The target is a sigma-54 dependent DNA-binding response regulator from Gammaproteobacteria, possibly just one domain of it. The site is an exposed β-strand and the largely hydrophobic surface beside it, bordered by helices. No binding was measured here, and every structure and outcome is a computed prediction.

Target sequence: MPHILIVEDETIIRSALRRLLERNQYEVSEAGSVQEAQERFSISSFDLIVSDLRLPGAPGTELIKLGEGKPVLIMTSYASLRSAVIR

The starting binder, a 90-residue minibinder: MDIYEEIYKEFEELAEKIEKKLKKVGFEEVNFSVLGEGAYMVDFNFEDEPSEEAIELIESSMIQIIDLVIEKSKEIDEAEKIMKLLMQNQ

Structure prediction before any mutation:
């Protein structure tokens, strides 16, 4: 079961992503910032890092180096996912 | 190696299929970029309030993208292992 790290500062969006991924047979860990992710996890231990580009503090693109070759998917717009959560 | 070119082609084909489906439900465009070093970027541009059908397509599309990213990461890792073993036997 692939283990995915979600890095997203907005709790409602983060919860929606978690539910979507868990429903699709992924194990999920989450953080609200790059700093929190570094403090709580070994980032390179995940099978995929999914992150928002704009985060408080360091931008999500910093996870590319911290992942040490692990795949990173950066999301630059989530208006559609936000709409799904509000519904 | 052609493995990276093949990967770009597969992502491009997936993005085209996703964009085609999403245009039917009001999306303007889906942008997908390979940034290099195992990094990818996706952008779903949405001008109108999404229907429930659009939301479901966005969610399924995100899963398709995530599945492909993980699959290709494993393929790259395996190819690198094989190349390393071949170089050690030189």
């Amino acid at each position: 079961m692939p283990h995915i790290l979600i890095v997203e500062d907005e709790t409602i969006i983060r919860s929606a992503l978690r539910r979507l991924l868990e429903r699709n047979q992924y194990e999920v860990s989450e953080a609200g910032s790059v700093q929190e992710a570094q403090e709580r996890f070994s980032i390179s231990s995940f099978d995929l890092i999914v992150s928002d580009l704009r985060l408080p503090g360091a931008p999500g693109t910093e996870l590319i180096k911290l992942g040490e070759g692990k795949p990173v998917l950066i999301m630059t717009s989530y208006a559609s996912l936000r709409s799904a959560v509000i519904r | 190696m052609d493995i990276y070119e093949e990967i770009y082609k597969e992502f491009e084909e997936l993005a085209e299929k996703i964009e085609k489906k999403l245009k039917k439900v009001g999306f303007e465009e889906v942008n997908f970029s390979v940034l290099g070093e195992g990094a990818y970027m996706v952008d779903f541009n949405f001008e109108d309030e999404p229907s429930e059908e659009a939301i479901e397509l966005i969610e399924s599309s995100m899963i398709q993208i995530i599945d492909l990213v993980i699959e290709k990461s494993k393929e790259i890792d395996e190819a690198e292992k094989i190349m390393k073993l071949l170089m050690q036997n030189q």

The binder's second strand pairs with the target's strand through backbone hydrogen bonds to Val72, Ile74 and Thr76. Its second helix lies across target Leu20, Tyr26, Leu48, Leu73 and Met75. Each mutant is built on the best design so far, initially this starting binder, and all mutations are in the binder.

The binder bearing Glu37→Asn + Tyr40→Phe + Glu52→Asp + Ile66→Leu is predicted to engage the target about as tightly as the starting design does. Phe40 keeps the backbone bonds to target Val72 and Ile74, suggesting that the tyrosine hydroxyl is dispensable. Leu66 holds target Leu48 but lets go of Tyr26, while positions 37 and 52 make glancing contact at most. The starting design stays.

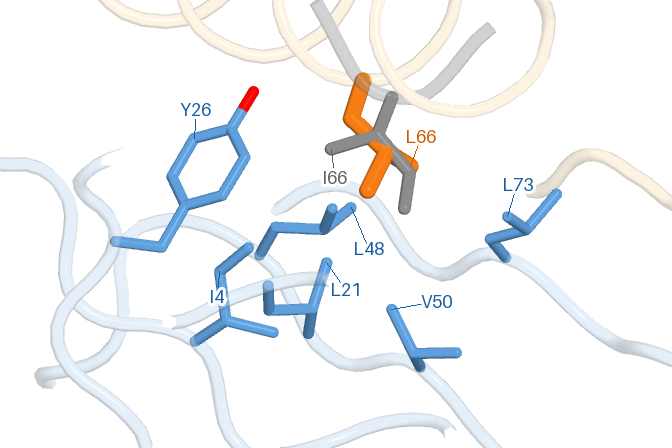
Ile66→Leu near target Tyr26 and Leu48, with the old side chain gray, the new one orange and target residues blue. These views use one predicted model apiece and draw its polar contacts as dashes; the text counts only contacts that most of the models share.

If we introduce Val42→Asn + Ile55→Met, we should see looser binding. Val42 rests on target Leu73 and Met75, whereas Asn42 loses both Met75 and the backbone bond to Thr76. A polar amide probably suits this greasy spot poorly. Met55 also shifts from target Ala84 and Arg87 to Leu81 and Arg82, so either mutation could be responsible.

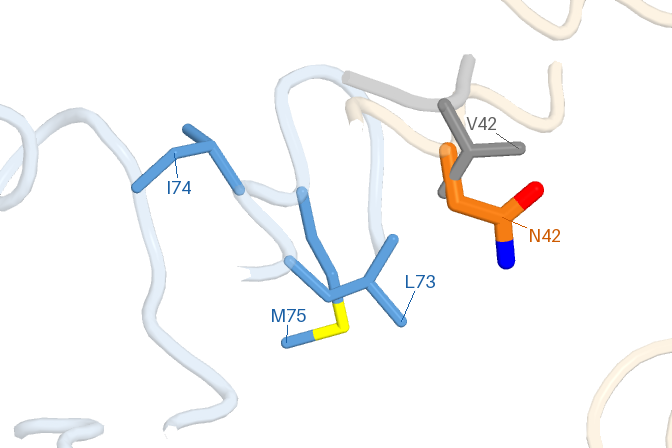
Val42→Asn beside target Leu73, Ile74 and Met75.

If Glu59→Leu + Ile63→Leu is tested, it should come out level with the best design so far. Leu59 gives up a salt bridge to target Arg23, and Leu63 takes over the packing against Leu20 and Asn24. Binder Ile66 and Ile70 pick up hydrophobic contacts, which may offset the lost charge pair. Neither mutation is kept.

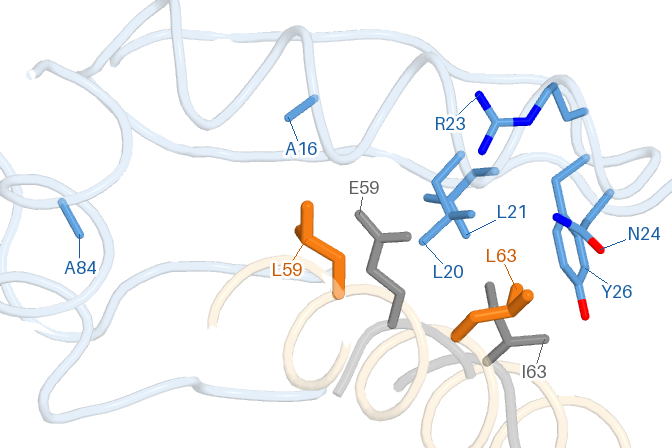
Glu59→Leu and Ile63→Leu near target Leu20, Arg23 and Asn24.

The mutant with Phe27→Trp + Val69→Asn is expected to hold the target less tightly. Phe27 only grazes target Ser80, and Trp27 makes no lasting contact. Asn69 retains target Pro71 and adds Leu48, but presses a polar group against nonpolar side chains, where shedding its water is probably costly. Binder Val42 also loses target Met75.

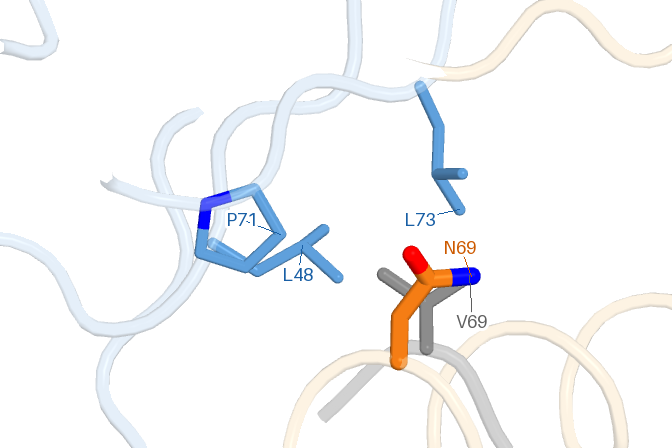
Val69→Asn among target Leu48, Pro71 and Leu73.

With Ile66→Val + Asp67→Lys, predicted binding holds steady. The smaller Val66 still reaches target Tyr26 and Leu48. Lys67 drops the hydrogen bond that Asp67 makes to Tyr26, so that bond appears to be optional. Binder Val42 and Met62 both slip off target Met75 without an evident penalty, and the starting design remains.

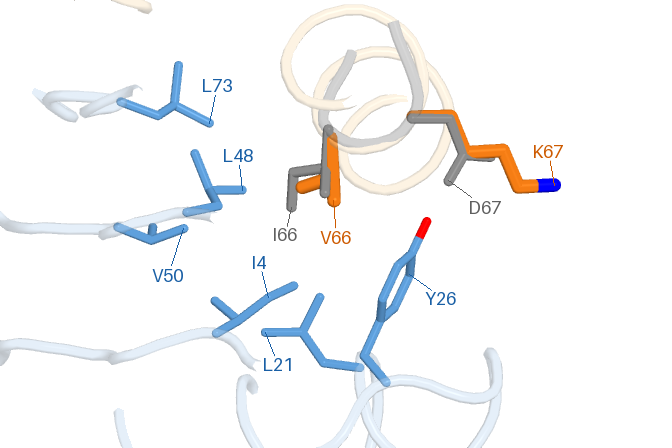
Ile66→Val and Asp67→Lys near target Tyr26 and Leu48.

Ala39→Met + Asp43→His should come out even with the best design so far. Ala39 touches target Ile64, and the longer methionine extends to Thr61 and Ile74 as well. His43, however, forfeits the aspartate's hydrogen bond to target Thr76. Gain and loss may cancel, and the pair is set aside.

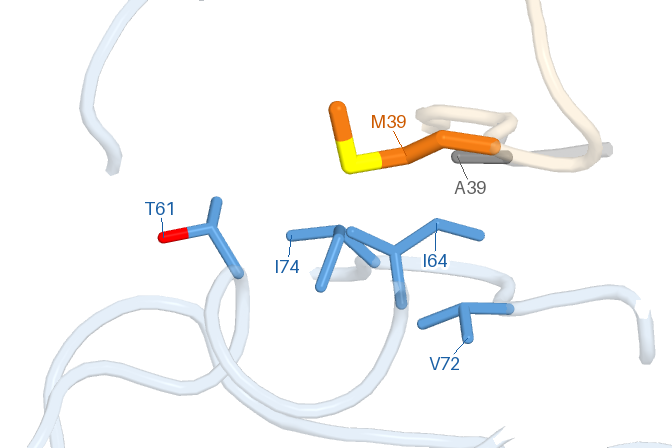
Ala39→Met among target Thr61, Ile64 and Ile74.

The binder bearing Phe27→Leu + Phe44→Met is modelled to engage the target about as tightly as before. Leu27 loses only a faint touch on target Ser80. Position 44 bonds to target Ser77 through its backbone, which methionine offers just as phenylalanine does. Nothing is carried forward.

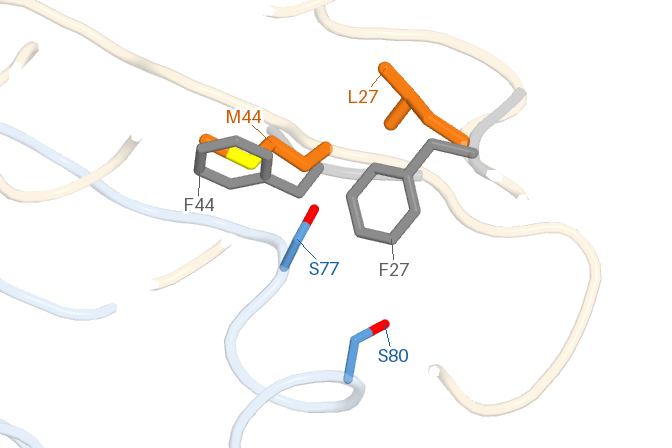
Phe27→Leu and Phe44→Met with target Ser77 and Ser80.

If we introduce Tyr40→Pro + Ser51→Asn + Asp67→Glu + Ile70→Phe, the prediction is looser binding. Proline has no backbone NH to donate, and position 40 loses its bonds to target Val72 and Ile74, while binder Gly38 loses its own to Val72. This broken pairing is the likeliest cause. Glu67 also drops the bond to target Tyr26, and Asn51 leaves Arg87. Phe70 adds target Pro2, Ile4 and Asp47 to its contacts, but does not rescue the mutant.

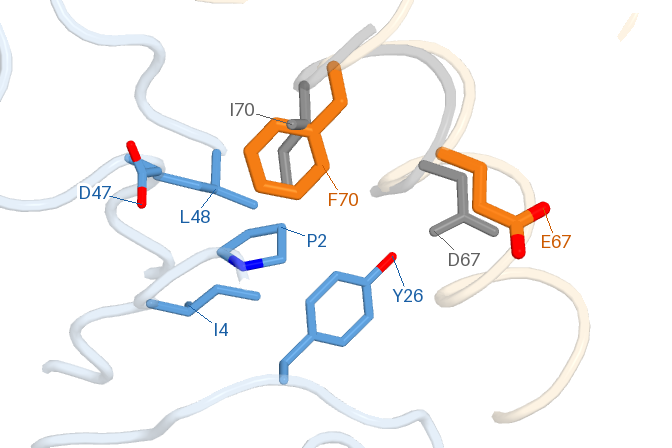
Asp67→Glu and Ile70→Phe near target Pro2, Ile4, Tyr26, Asp47 and Leu48.

If Gly38→Gln + Met62→Ile is tested, it should come out ahead. Gly38 offers only a backbone bond to target Val72. Glutamine preserves it, lies against Pro71 and hydrogen-bonds to the backbone of Gly69, plausibly securing the end of the paired strand. Ile62 covers target Met75 as methionine does, and binder Leu35 gains target Ile64. The two mutations cannot be credited separately, and both enter the new best design so far.

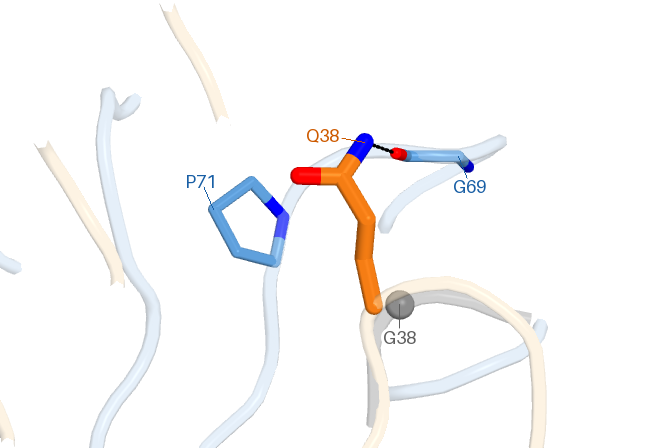
Gly38→Gln beside target Gly69 and Pro71.

The binder bearing Phe46→Pro + Asp48→Gly is predicted to engage the target as tightly as this new best does. Neither original loop residue has a lasting contact. Pro46 now meets target Leu81 and Gly48 stays clear, but one extra contact at the rim seems to count for little. The pair is not retained.

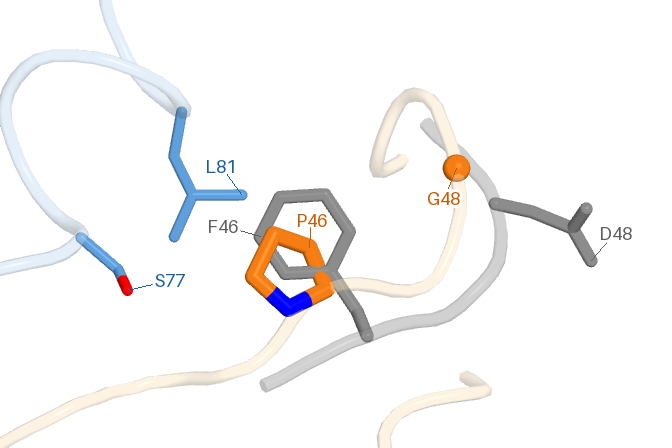
Phe46→Pro and Asp48→Gly with target Ser77 and Leu81.

With Gln38→Glu + Phe46→Met + Glu52→Lys + Glu59→Arg, we again expect steady binding. Glu38 keeps target Pro71 and Val72 but, lacking an amide donor, loses the bond to Gly69. Arg59 stays on target Leu20 and adds packing and a hydrogen bond at Ala84, perhaps in compensation. Met46 skims target Ser80 and Lys52 makes no stable contact. The best design so far is unchanged.

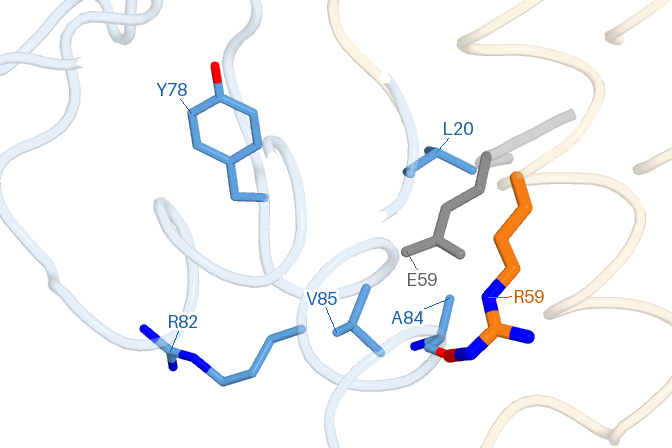
Glu59→Arg near target Leu20 and Ala84.

Ala39→Met + Tyr40→Leu + Ile58→Met + Ile66→Leu should fall far behind the best design so far. Leu40 loses the backbone bonds to target Val72 and Ile74, Met39 leaves Ile64, and binder Gln38 releases target Gly69 and Pro71. New contacts from Met58 to target Ser80 and Leu81, and from Leu66 to Leu21, do not make up for this. Met39 and Leu66 were each tolerated earlier, so suspicion falls on Leu40, which favors strands less than tyrosine does, though Met58 or the combination could contribute.

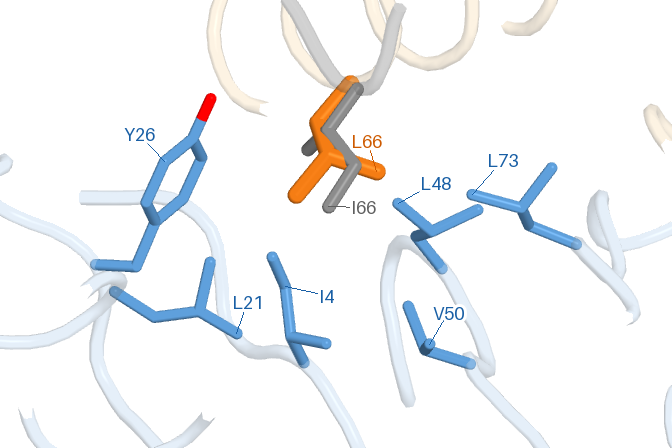
Ile66→Leu among target Leu21, Tyr26 and Leu48.

The binder bearing Tyr40→Arg + Ile55→Lys is predicted to engage the target less tightly. Arg40 maintains both backbone bonds, and Lys55 reaches target Ala84, where Ile55 has no stable contact in the current best. Only the packing of binder Met41 on target Leu53 disappears, so the contacts explain little. Losing the aromatic ring, or placing a positive charge near the target's arginines, might matter.

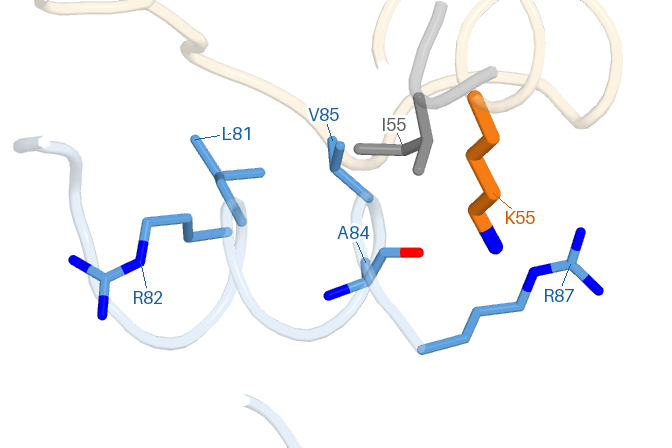
Ile55→Lys near target Arg82, Ala84 and Arg87.

If we introduce Tyr40→Phe + Phe46→Pro + Val69→Leu + Asp77→Glu, we should see tighter binding. Leu69 trades valine's contact with target Pro71 for Leu48 and Leu73, reaching into the hydrophobic patch. Phe40 preserves the strand pairing, Pro46 rests on target Ser80, and Glu77 brushes Lys70. Since Phe40 and Pro46 appeared in mutants that made no headway, Leu69 is the likeliest contributor, although it is not isolated. All four join the best design so far.

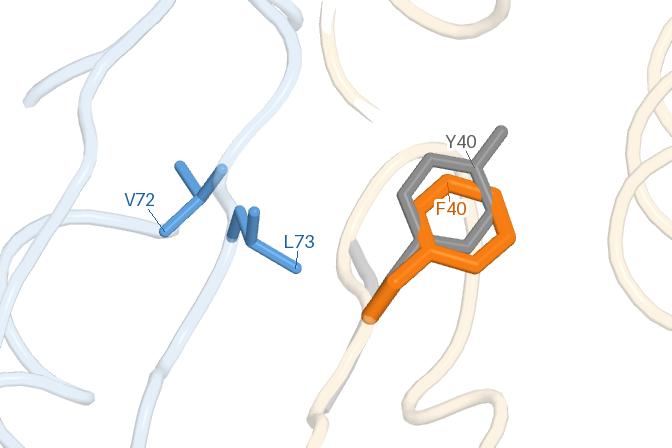
Tyr40→Phe beside target Val72 and Leu73.

If Pro50→Val + Ile66→Arg is tested, it should come out level. Val50 exchanges light touches on target Ser80 and Ser83 for packing on Ala84. Arg66 retains target Tyr26 and Leu48, adds Ile4 and Leu21, and hydrogen-bonds to the backbone of Leu21 and Arg23. Its long aliphatic stem probably stands in for isoleucine while its charged tip finds polar partners. With no net gain, neither mutation is adopted.

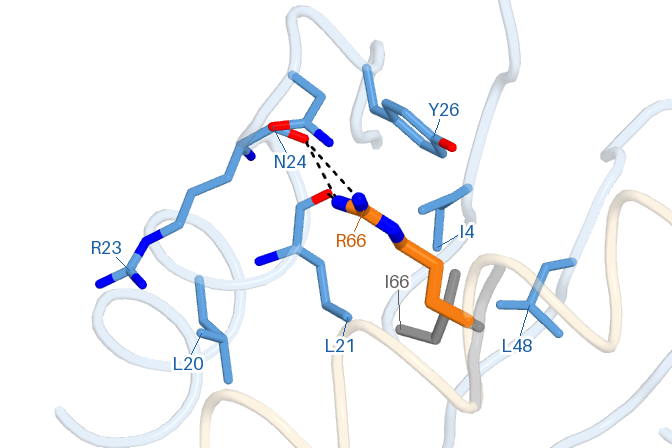
Ile66→Arg among target Ile4, Leu21, Arg23, Tyr26 and Leu48.

The binder bearing Phe44→Asp + Ile63→Phe + Ile66→Thr + Leu69→Gly is predicted to engage the target far less tightly. It cannot be placed reliably on the target, so its contacts are unknown. Gly69 removes the side chain that covers target Leu48 and Leu73, Thr66 brings a hydroxyl to the same patch, and Phe63 may crowd Leu20 and Asn24. Asp44 replaces a lightly contacting ring with a charge. Any of these could contribute.

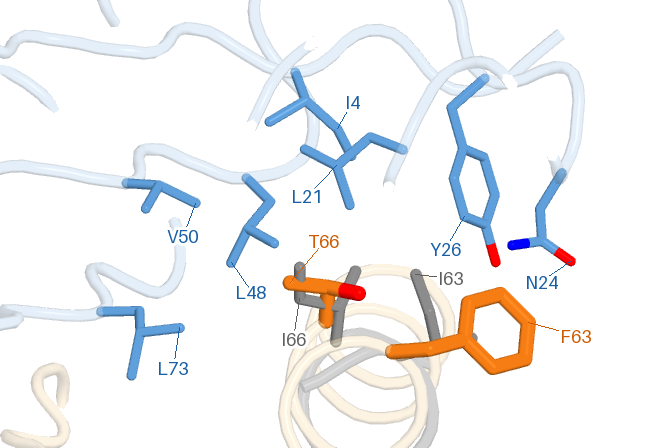
Ile63→Phe and Ile66→Thr with target Leu21, Asn24, Tyr26 and Leu48.

The best design overall carries Gly38→Gln + Tyr40→Phe + Phe46→Pro + Met62→Ile + Val69→Leu + Asp77→Glu. It is predicted to bind far better than the start, with a confidently modelled interface.

Final sequence: MDIYEEIYKEFEELAEKIEKKLKKVGFEEVNFSVLGEQAFMVDFNPEDEPSEEAIELIESSIIQIIDLLIEKSKEIEEAEKIMKLLMQNQ

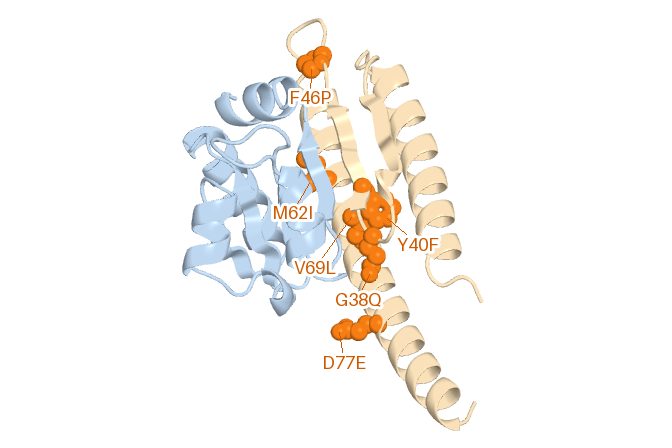
The final complex, with the target pale blue, the binder pale orange and the side chains that differ from the start as orange spheres.

The predictions favor, first, intact backbone pairing between binder positions 38, 40 and 42 and target Val72, Ile74 and Thr76. They prefer an aromatic residue at 40, valine at 42 against target Met75, and a side chain such as glutamine at 38 to cover target Pro71.

Second, they favor a nonpolar helix face, with binder Ile62 and Ile63 on target Leu20, Leu69 on Leu48 and Leu73, and Ile70 against Tyr26 and Leu48. Binder position 66 is more forgiving, accepting isoleucine, leucine, valine or arginine, each able to pack on target Leu48. The salt bridge from binder 59 and the hydrogen bond from 67 appear negotiable.

On the evidence of combined mutations, the substitutions to avoid are proline, leucine or arginine at binder 40, asparagine at 42 or 69, glycine at 69, and possibly methionine or lysine at 55. Above all, extra contacts elsewhere are not predicted to repay a disrupted strand pairing.